The target is antibiotic biosynthesis monooxygenase from Acidimicrobiia.

Target sequence: MAESIIVTGVIDIDPDQREAAIAATHTVMEATRAEDGCELYVFSADTADQGRFYVSEQWRDQAAMDAHMASPHLAAFMGAMGEFGVKSASLTKWTGATAEKLM

Starting minibinder sequence: SGASAQEVLEELQQEHPDVFFSLFRLFGESEEMELVNELMRMVGRIFAKGEEVDKEELRAILEEIAEALVERFPDDPEAREVVEQLREAIARLQ

All structures and binding effects here are computed, not measured.

Q: Might the binder mutant N37V/R41T be expected to bind the target more poorly?

A: Yes, far poorer binding is expected. In the binder's third helix, N37 and R41 hydrogen-bond to the backbone of target V86 and G82, respectively. Valine has no polar group and threonine has little reach, so both bonds go, probably explaining the drop. The starting design remains the parent sequence, the best so far.

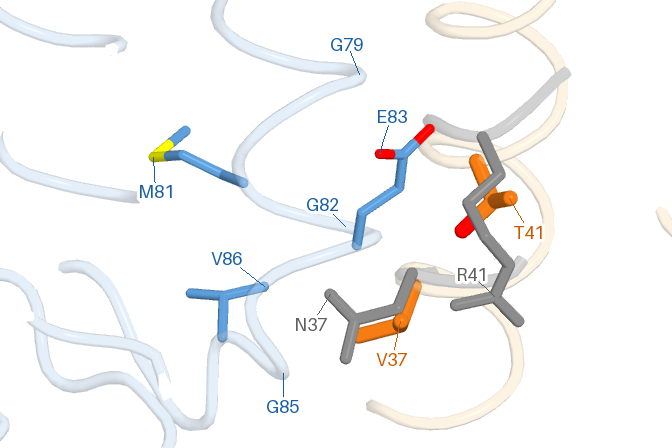
N37V and R41T near target G82, E83 and V86, with old side chains gray, new ones orange and target residues blue. Throughout, dashed lines are the polar contacts of just the one model drawn; the text counts only contacts that most of the models share.

Q: Where does the M33Q/M40Y mutant land relative to the parent sequence?

A: Below it in predicted binding. Binder position 33, also in helix 3, keeps target V86 but loses target K87, while position 40 keeps target M78 and trades target G82 for M81. The more polar side chains may suit this greasy patch less well.

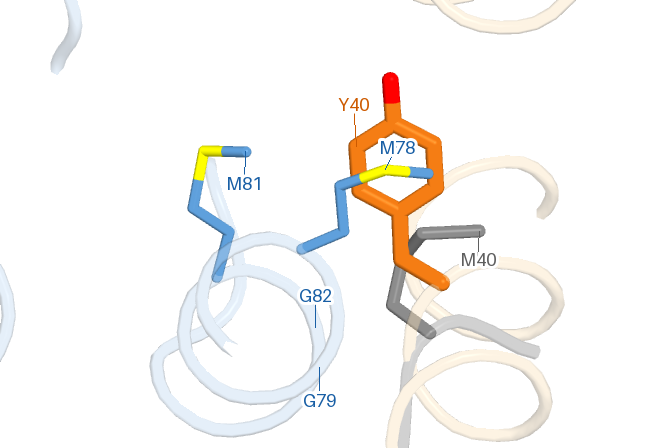
M40Y beside target M78, M81 and G82.

Q: What is the verdict on M33Y/M40W: a help, a hindrance, or neither?

A: A large predicted hindrance. Binder Y33 exchanges target K87 for A89, and binder W40 retains only target M78, which binder F20 no longer reaches. Tryptophan may be too bulky here, though its effect is not isolated.

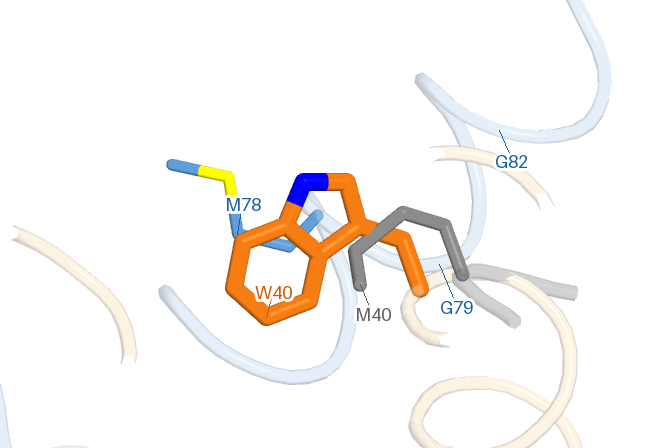
M40W with target M78, G79 and G82.

Q: Does Q13S/N37W render the binder less effective at binding the target?

A: Yes, it is predicted to be less effective. Serine in binder helix 1 loses glutamine's hydrogen bond to the backbone of target M69. Binder W37 spreads onto target M78 and M81 but gives up the bond to target V86, and the added surface apparently fails to compensate.

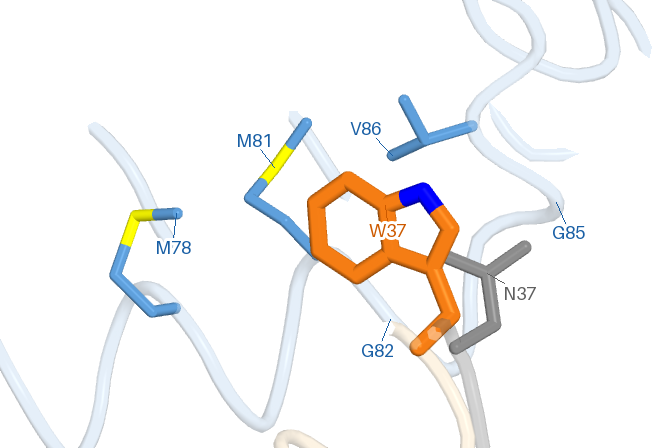
N37W among target M78, M81, G82 and V86.

Q: Would dropping Q13E/F20L/R25K/R41T from the panel mean missing a better binder?

A: No, predicted binding declines. Binder L20 still meets target M78, and position 25 loses only a glancing contact. The likelier cost lies with binder E13 and T41, which lack the hydrogen bonds to target M69 and G82, although binder K49 gains a salt bridge to target E83.

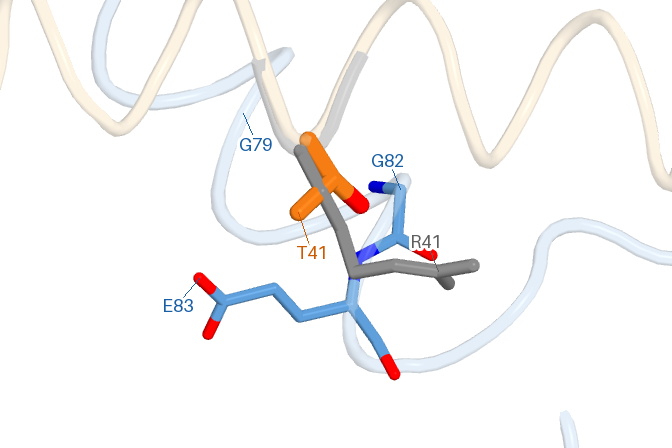
R41T alongside target G79, G82 and E83.

Q: True or false: Q13V/Q14R would boost the binder's affinity for the target.

A: True, predicted affinity goes up. Binder V13 forgoes the hydrogen bond to target M69 and rests against target A75, while binder F47 gains target A76. Position 14 only grazes target A70 before and after, so the new nonpolar packing is the likelier cause. This mutant becomes the parent sequence.

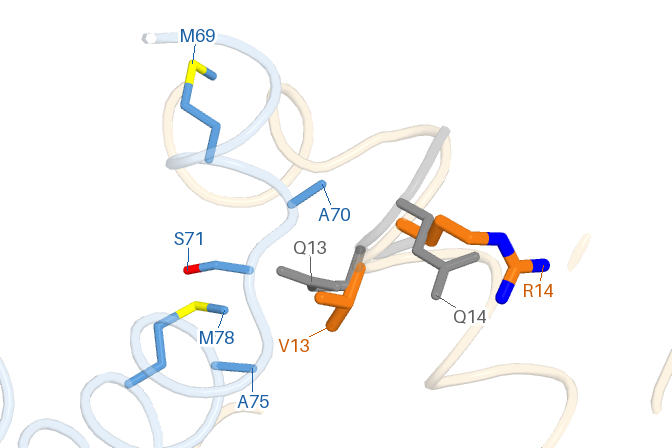
Q13V and Q14R near target M69, A70 and A75.

Q: Might the N37S/K49H mutant be expected to bind more poorly?

A: Yes, much poorer binding is expected. Binder S37 keeps the hydrogen bond to target V86 but loses asparagine's snug fit against target G82, G85 and V86. Position 49 hardly meets target E83 either way. This suggests that position 37 needs packing as well as its bond.

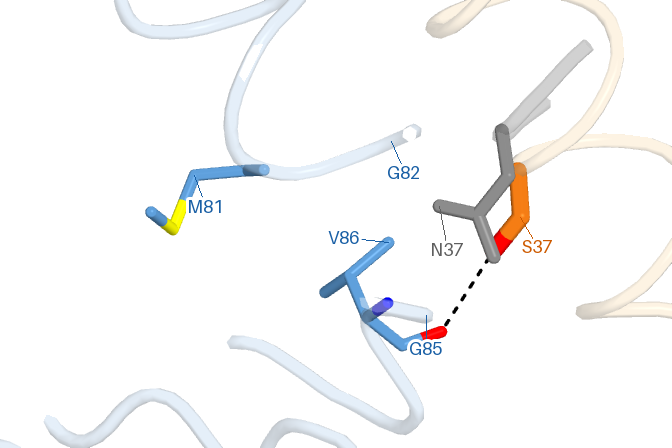
N37S beside target G82, G85 and V86.

Q: Where does R14D/F21V/M33Y/F47Y land relative to the parent sequence?

A: Far below it in modelled binding. Binder D14 stays peripheral, V21 still meets target M69, Y33 adds target K87, and Y47 keeps its partners. Binder F24 loses target V86, but the contacts do not explain so large a fall.

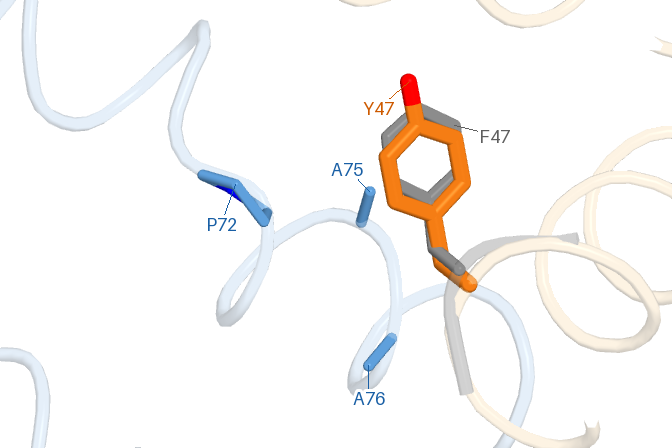
F47Y with target P72, A75 and A76.

Q: Is D18E/F21Y/F24V/M40I a help, a hindrance, or neither?

A: A major hindrance, by prediction. In binder helix 2, E18 makes no lasting contact, Y21 keeps target M69, and V24 loses target M81 and V86. Binder I40 loses those same two partners, and binder V13 and F47 also shed contacts. Valine and isoleucine branch close to the backbone and may lack the reach to cover this patch.

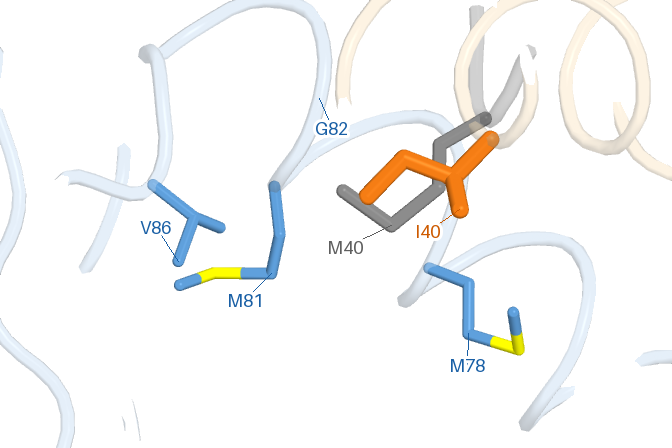
M40I near target M78, M81, G82 and V86.

Q: Does D18Q/F24L render the binder less effective?

A: No, it is computed to be more effective. Binder position 18 sheds its negative charge and still only brushes target M69. Binder L24 merely skims target M81, V86 and A89, where phenylalanine sits closely. The contacts do not explain the gain, but an aromatic ring seems unnecessary here. Both changes enter the parent sequence.

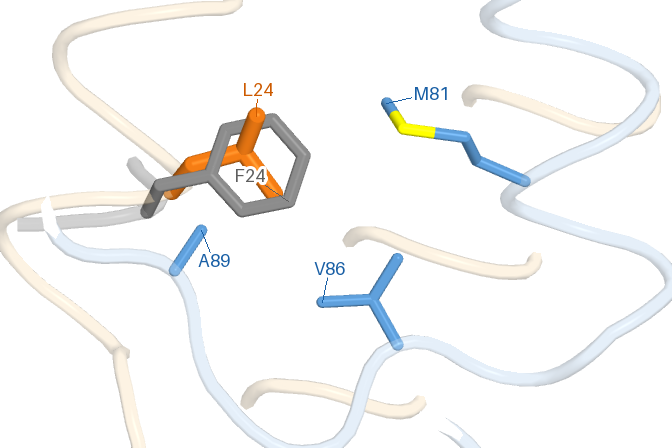
F24L beside target M81, V86 and A89.

Q: Would dropping G28S/M42N/R45K/E81R from the panel mean missing a better binder?

A: Yes, it is predicted to bind better. Glycine in the binder loop makes little contact, whereas S28 lies against target S88 and hydrogen-bonds to the backbone of target A89. A small hydroxyl side chain suits an accessible strand backbone. The other three positions make no lasting target contact, so serine is the plausible, unproven cause. All four changes join the parent sequence.

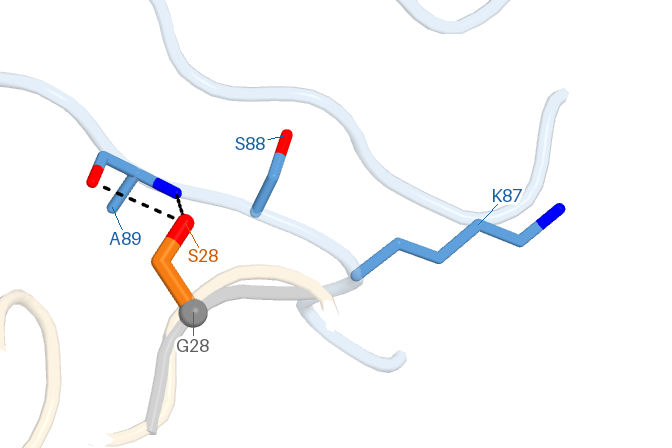
G28S alongside target K87, S88 and A89.

Q: True or false: M40F/F47Y would boost the binder's affinity.

A: False; predicted affinity stays about level. Binder F40 holds target M78 and M81 but loses target G82 and V86, while binder Y47 keeps target P72, A75 and A76. Both rings seem tolerated, which hints that the earlier mutant containing F47Y suffers from its other changes. The parent sequence stays as it is.

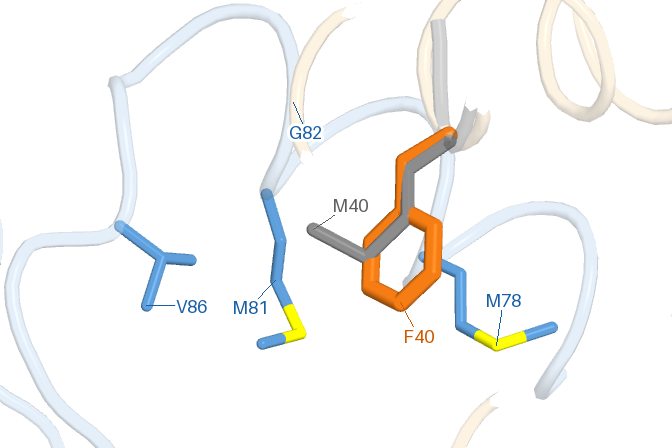
M40F among target M78, M81, G82 and V86.

Q: Might L24M/M33W/N37W/F47S be expected to bind more poorly?

A: Yes, far poorer binding is expected. Binder M24 and W33 leave target V86 for target M78 and A89, respectively. Binder W37 loses its position's hydrogen bond, and S47 has no stable partner. The binder shifts on the target, perhaps because it gains bulk at one end of helix 3 and loses it at the other.

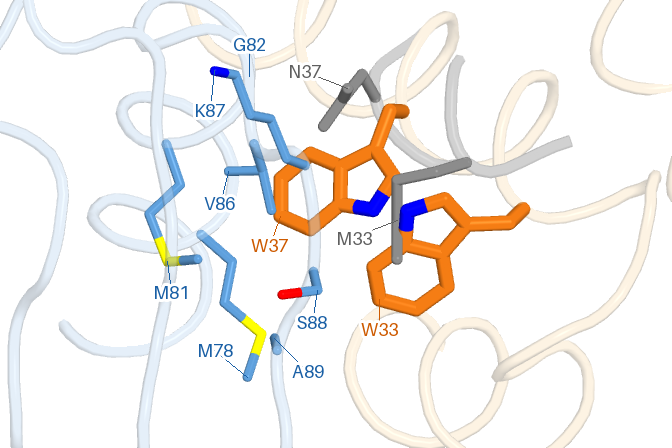
N37W and M33W near target M81, G82, V86 and A89.

Q: Where does S28E/E29L/A48P/K49V land relative to the parent sequence?

A: Below it in computed binding. Binder E28 loses the hydrogen bond to target A89, and V49 loses the salt bridge that lysine now makes with target E83. Binder P48 draws away from target A76 and may strain its helix. Binder L29 keeps the bond to target K87, which runs between backbones and needs no particular side chain.

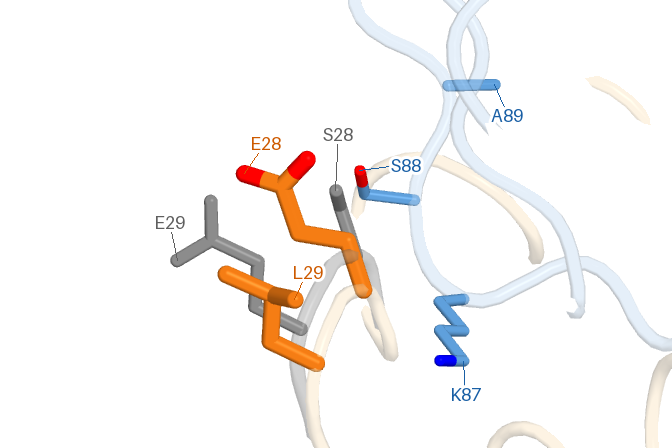
S28E and E29L with target K87, S88 and A89.

Q: What is the verdict on F20M/E29D/N37Y/M40I: a help, a hindrance, or neither?

A: A severe predicted hindrance. In the parent sequence, these positions engage the target from M78 in its helix to S88 in its strand. The mutant cannot be placed reliably, so its contacts are unknown, though the result matches other mutants that replace binder N37.

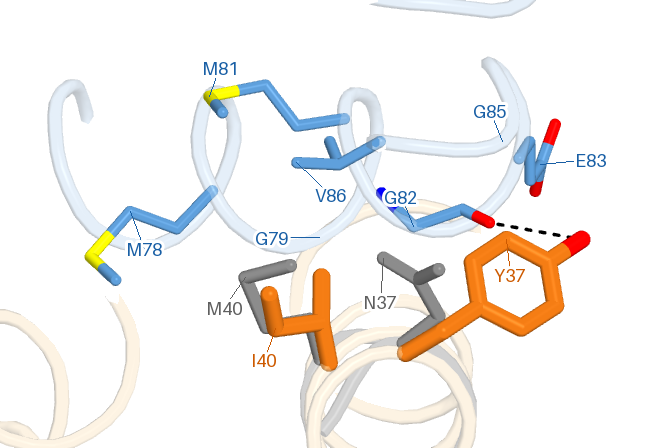
N37Y and M40I near target M78, G82 and V86.

Q: Does V13A/R41M/V43I/G44V render the binder less effective?

A: Yes, far less effective by prediction. In the parent sequence, binder V13 and V43 meet target A75, R41 bonds to target G82, and G44 lightly touches target G79. Methionine cannot reproduce arginine's bond, and valine at 44 may crowd the facing helices, but without a trustworthy bound structure these remain conjectures.

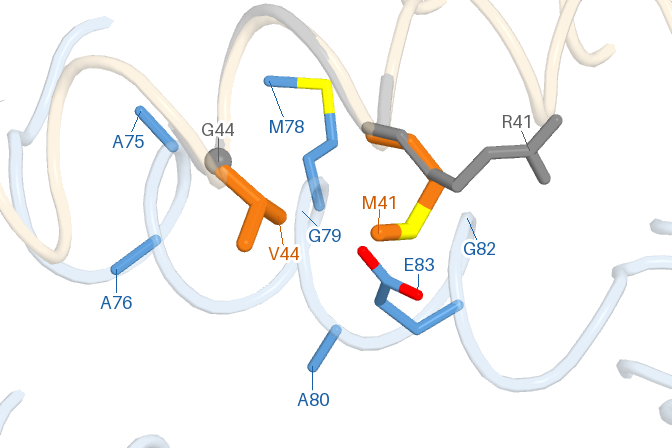
R41M and G44V, with the mutant laid onto the parent sequence's pose, near target G79, G82 and E83.

Q: Would dropping E29H/N37D from the panel mean missing a better binder?

A: No, predicted binding declines steeply. Binder H29 preserves the contacts with target K87 and S88, whereas D37 keeps only target G82 and loses the bond to target V86. Aspartate resembles asparagine in shape but is charged and lacks its amide donor, suggesting that this site needs a hydrogen-bond donor.

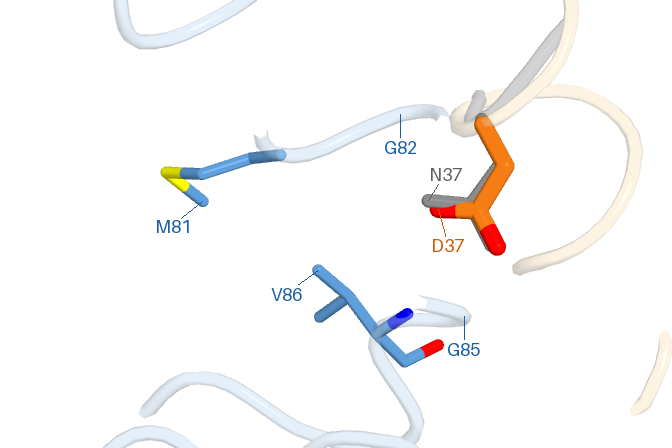
N37D beside target G82, G85 and V86.

Q: True or false: F21I/R25F/E29K/F47Q would boost the binder's affinity.

A: False; predicted affinity falls sharply. Binder I21 trades target L74 for L91, F25 stays marginal, and K29 keeps the backbone bond. Binder Q47 loses target P72 and A75, plausibly because a polar amide covers that nonpolar surface less well than a ring does.

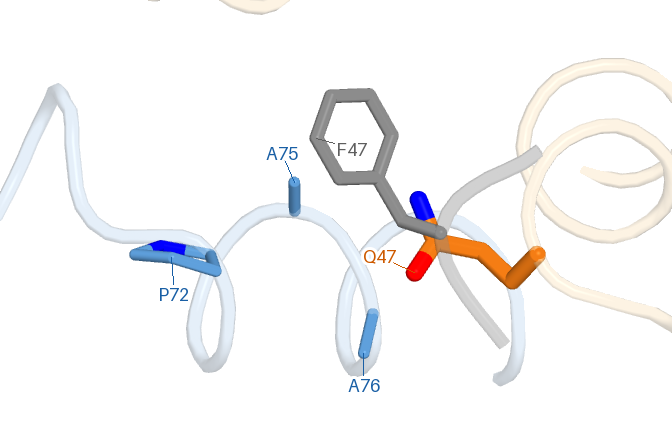
F47Q with target P72, A75 and A76.

The best design overall carries Q13V, Q14R, D18Q, F24L, G28S, M42N, R45K and E81R. It has a confidently modelled interface and is predicted to bind far better than the start.

Final sequence: SGASAQEVLEELVREHPQVFFSLLRLFSESEEMELVNELMRNVGKIFAKGEEVDKEELRAILEEIAEALVERFPDDPEARRVVEQLREAIARLQ

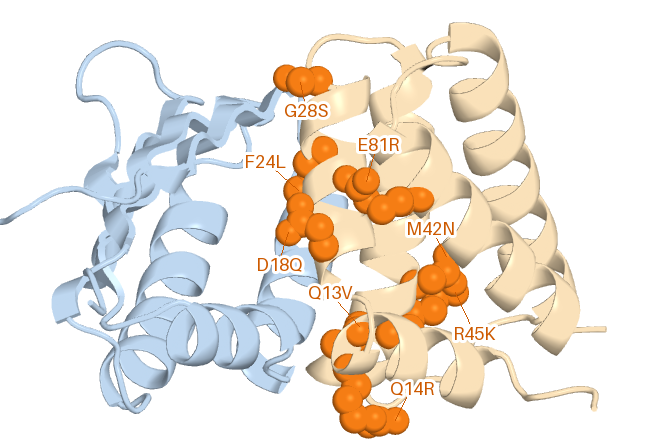
The final complex, with the target pale blue, the binder pale orange and side chains that differ from the start as orange spheres.

The predictions favor a binder that covers the target's nonpolar helical surface and hydrogen-bonds to the backbone nearby, though every mutant combines changes, so individual roles are inferred. The clearest preference is asparagine at binder position 37, which both fits against and bonds to target V86; every mutant replacing it fares worse. Also favored are binder R41 reaching target G82, a small polar S28 bonding to target A89, and a positive K49 beside target E83. Binder position 29 bonds to target K87 through its backbone.

For packing, the predictions favor valine at binder positions 13 and 43 against target A75, phenylalanine at 20 and 21 against target M78 and M69, and an aromatic ring at 47 over target P72, A75 and A76. Binder L24, M33 and M40 cover target V86, with phenylalanine apparently tolerated at 40. The predictions disfavor mutants that put tryptophan at 33, 37 or 40, shorten R41, remove the ring at 47, enlarge G44 or place proline at 48.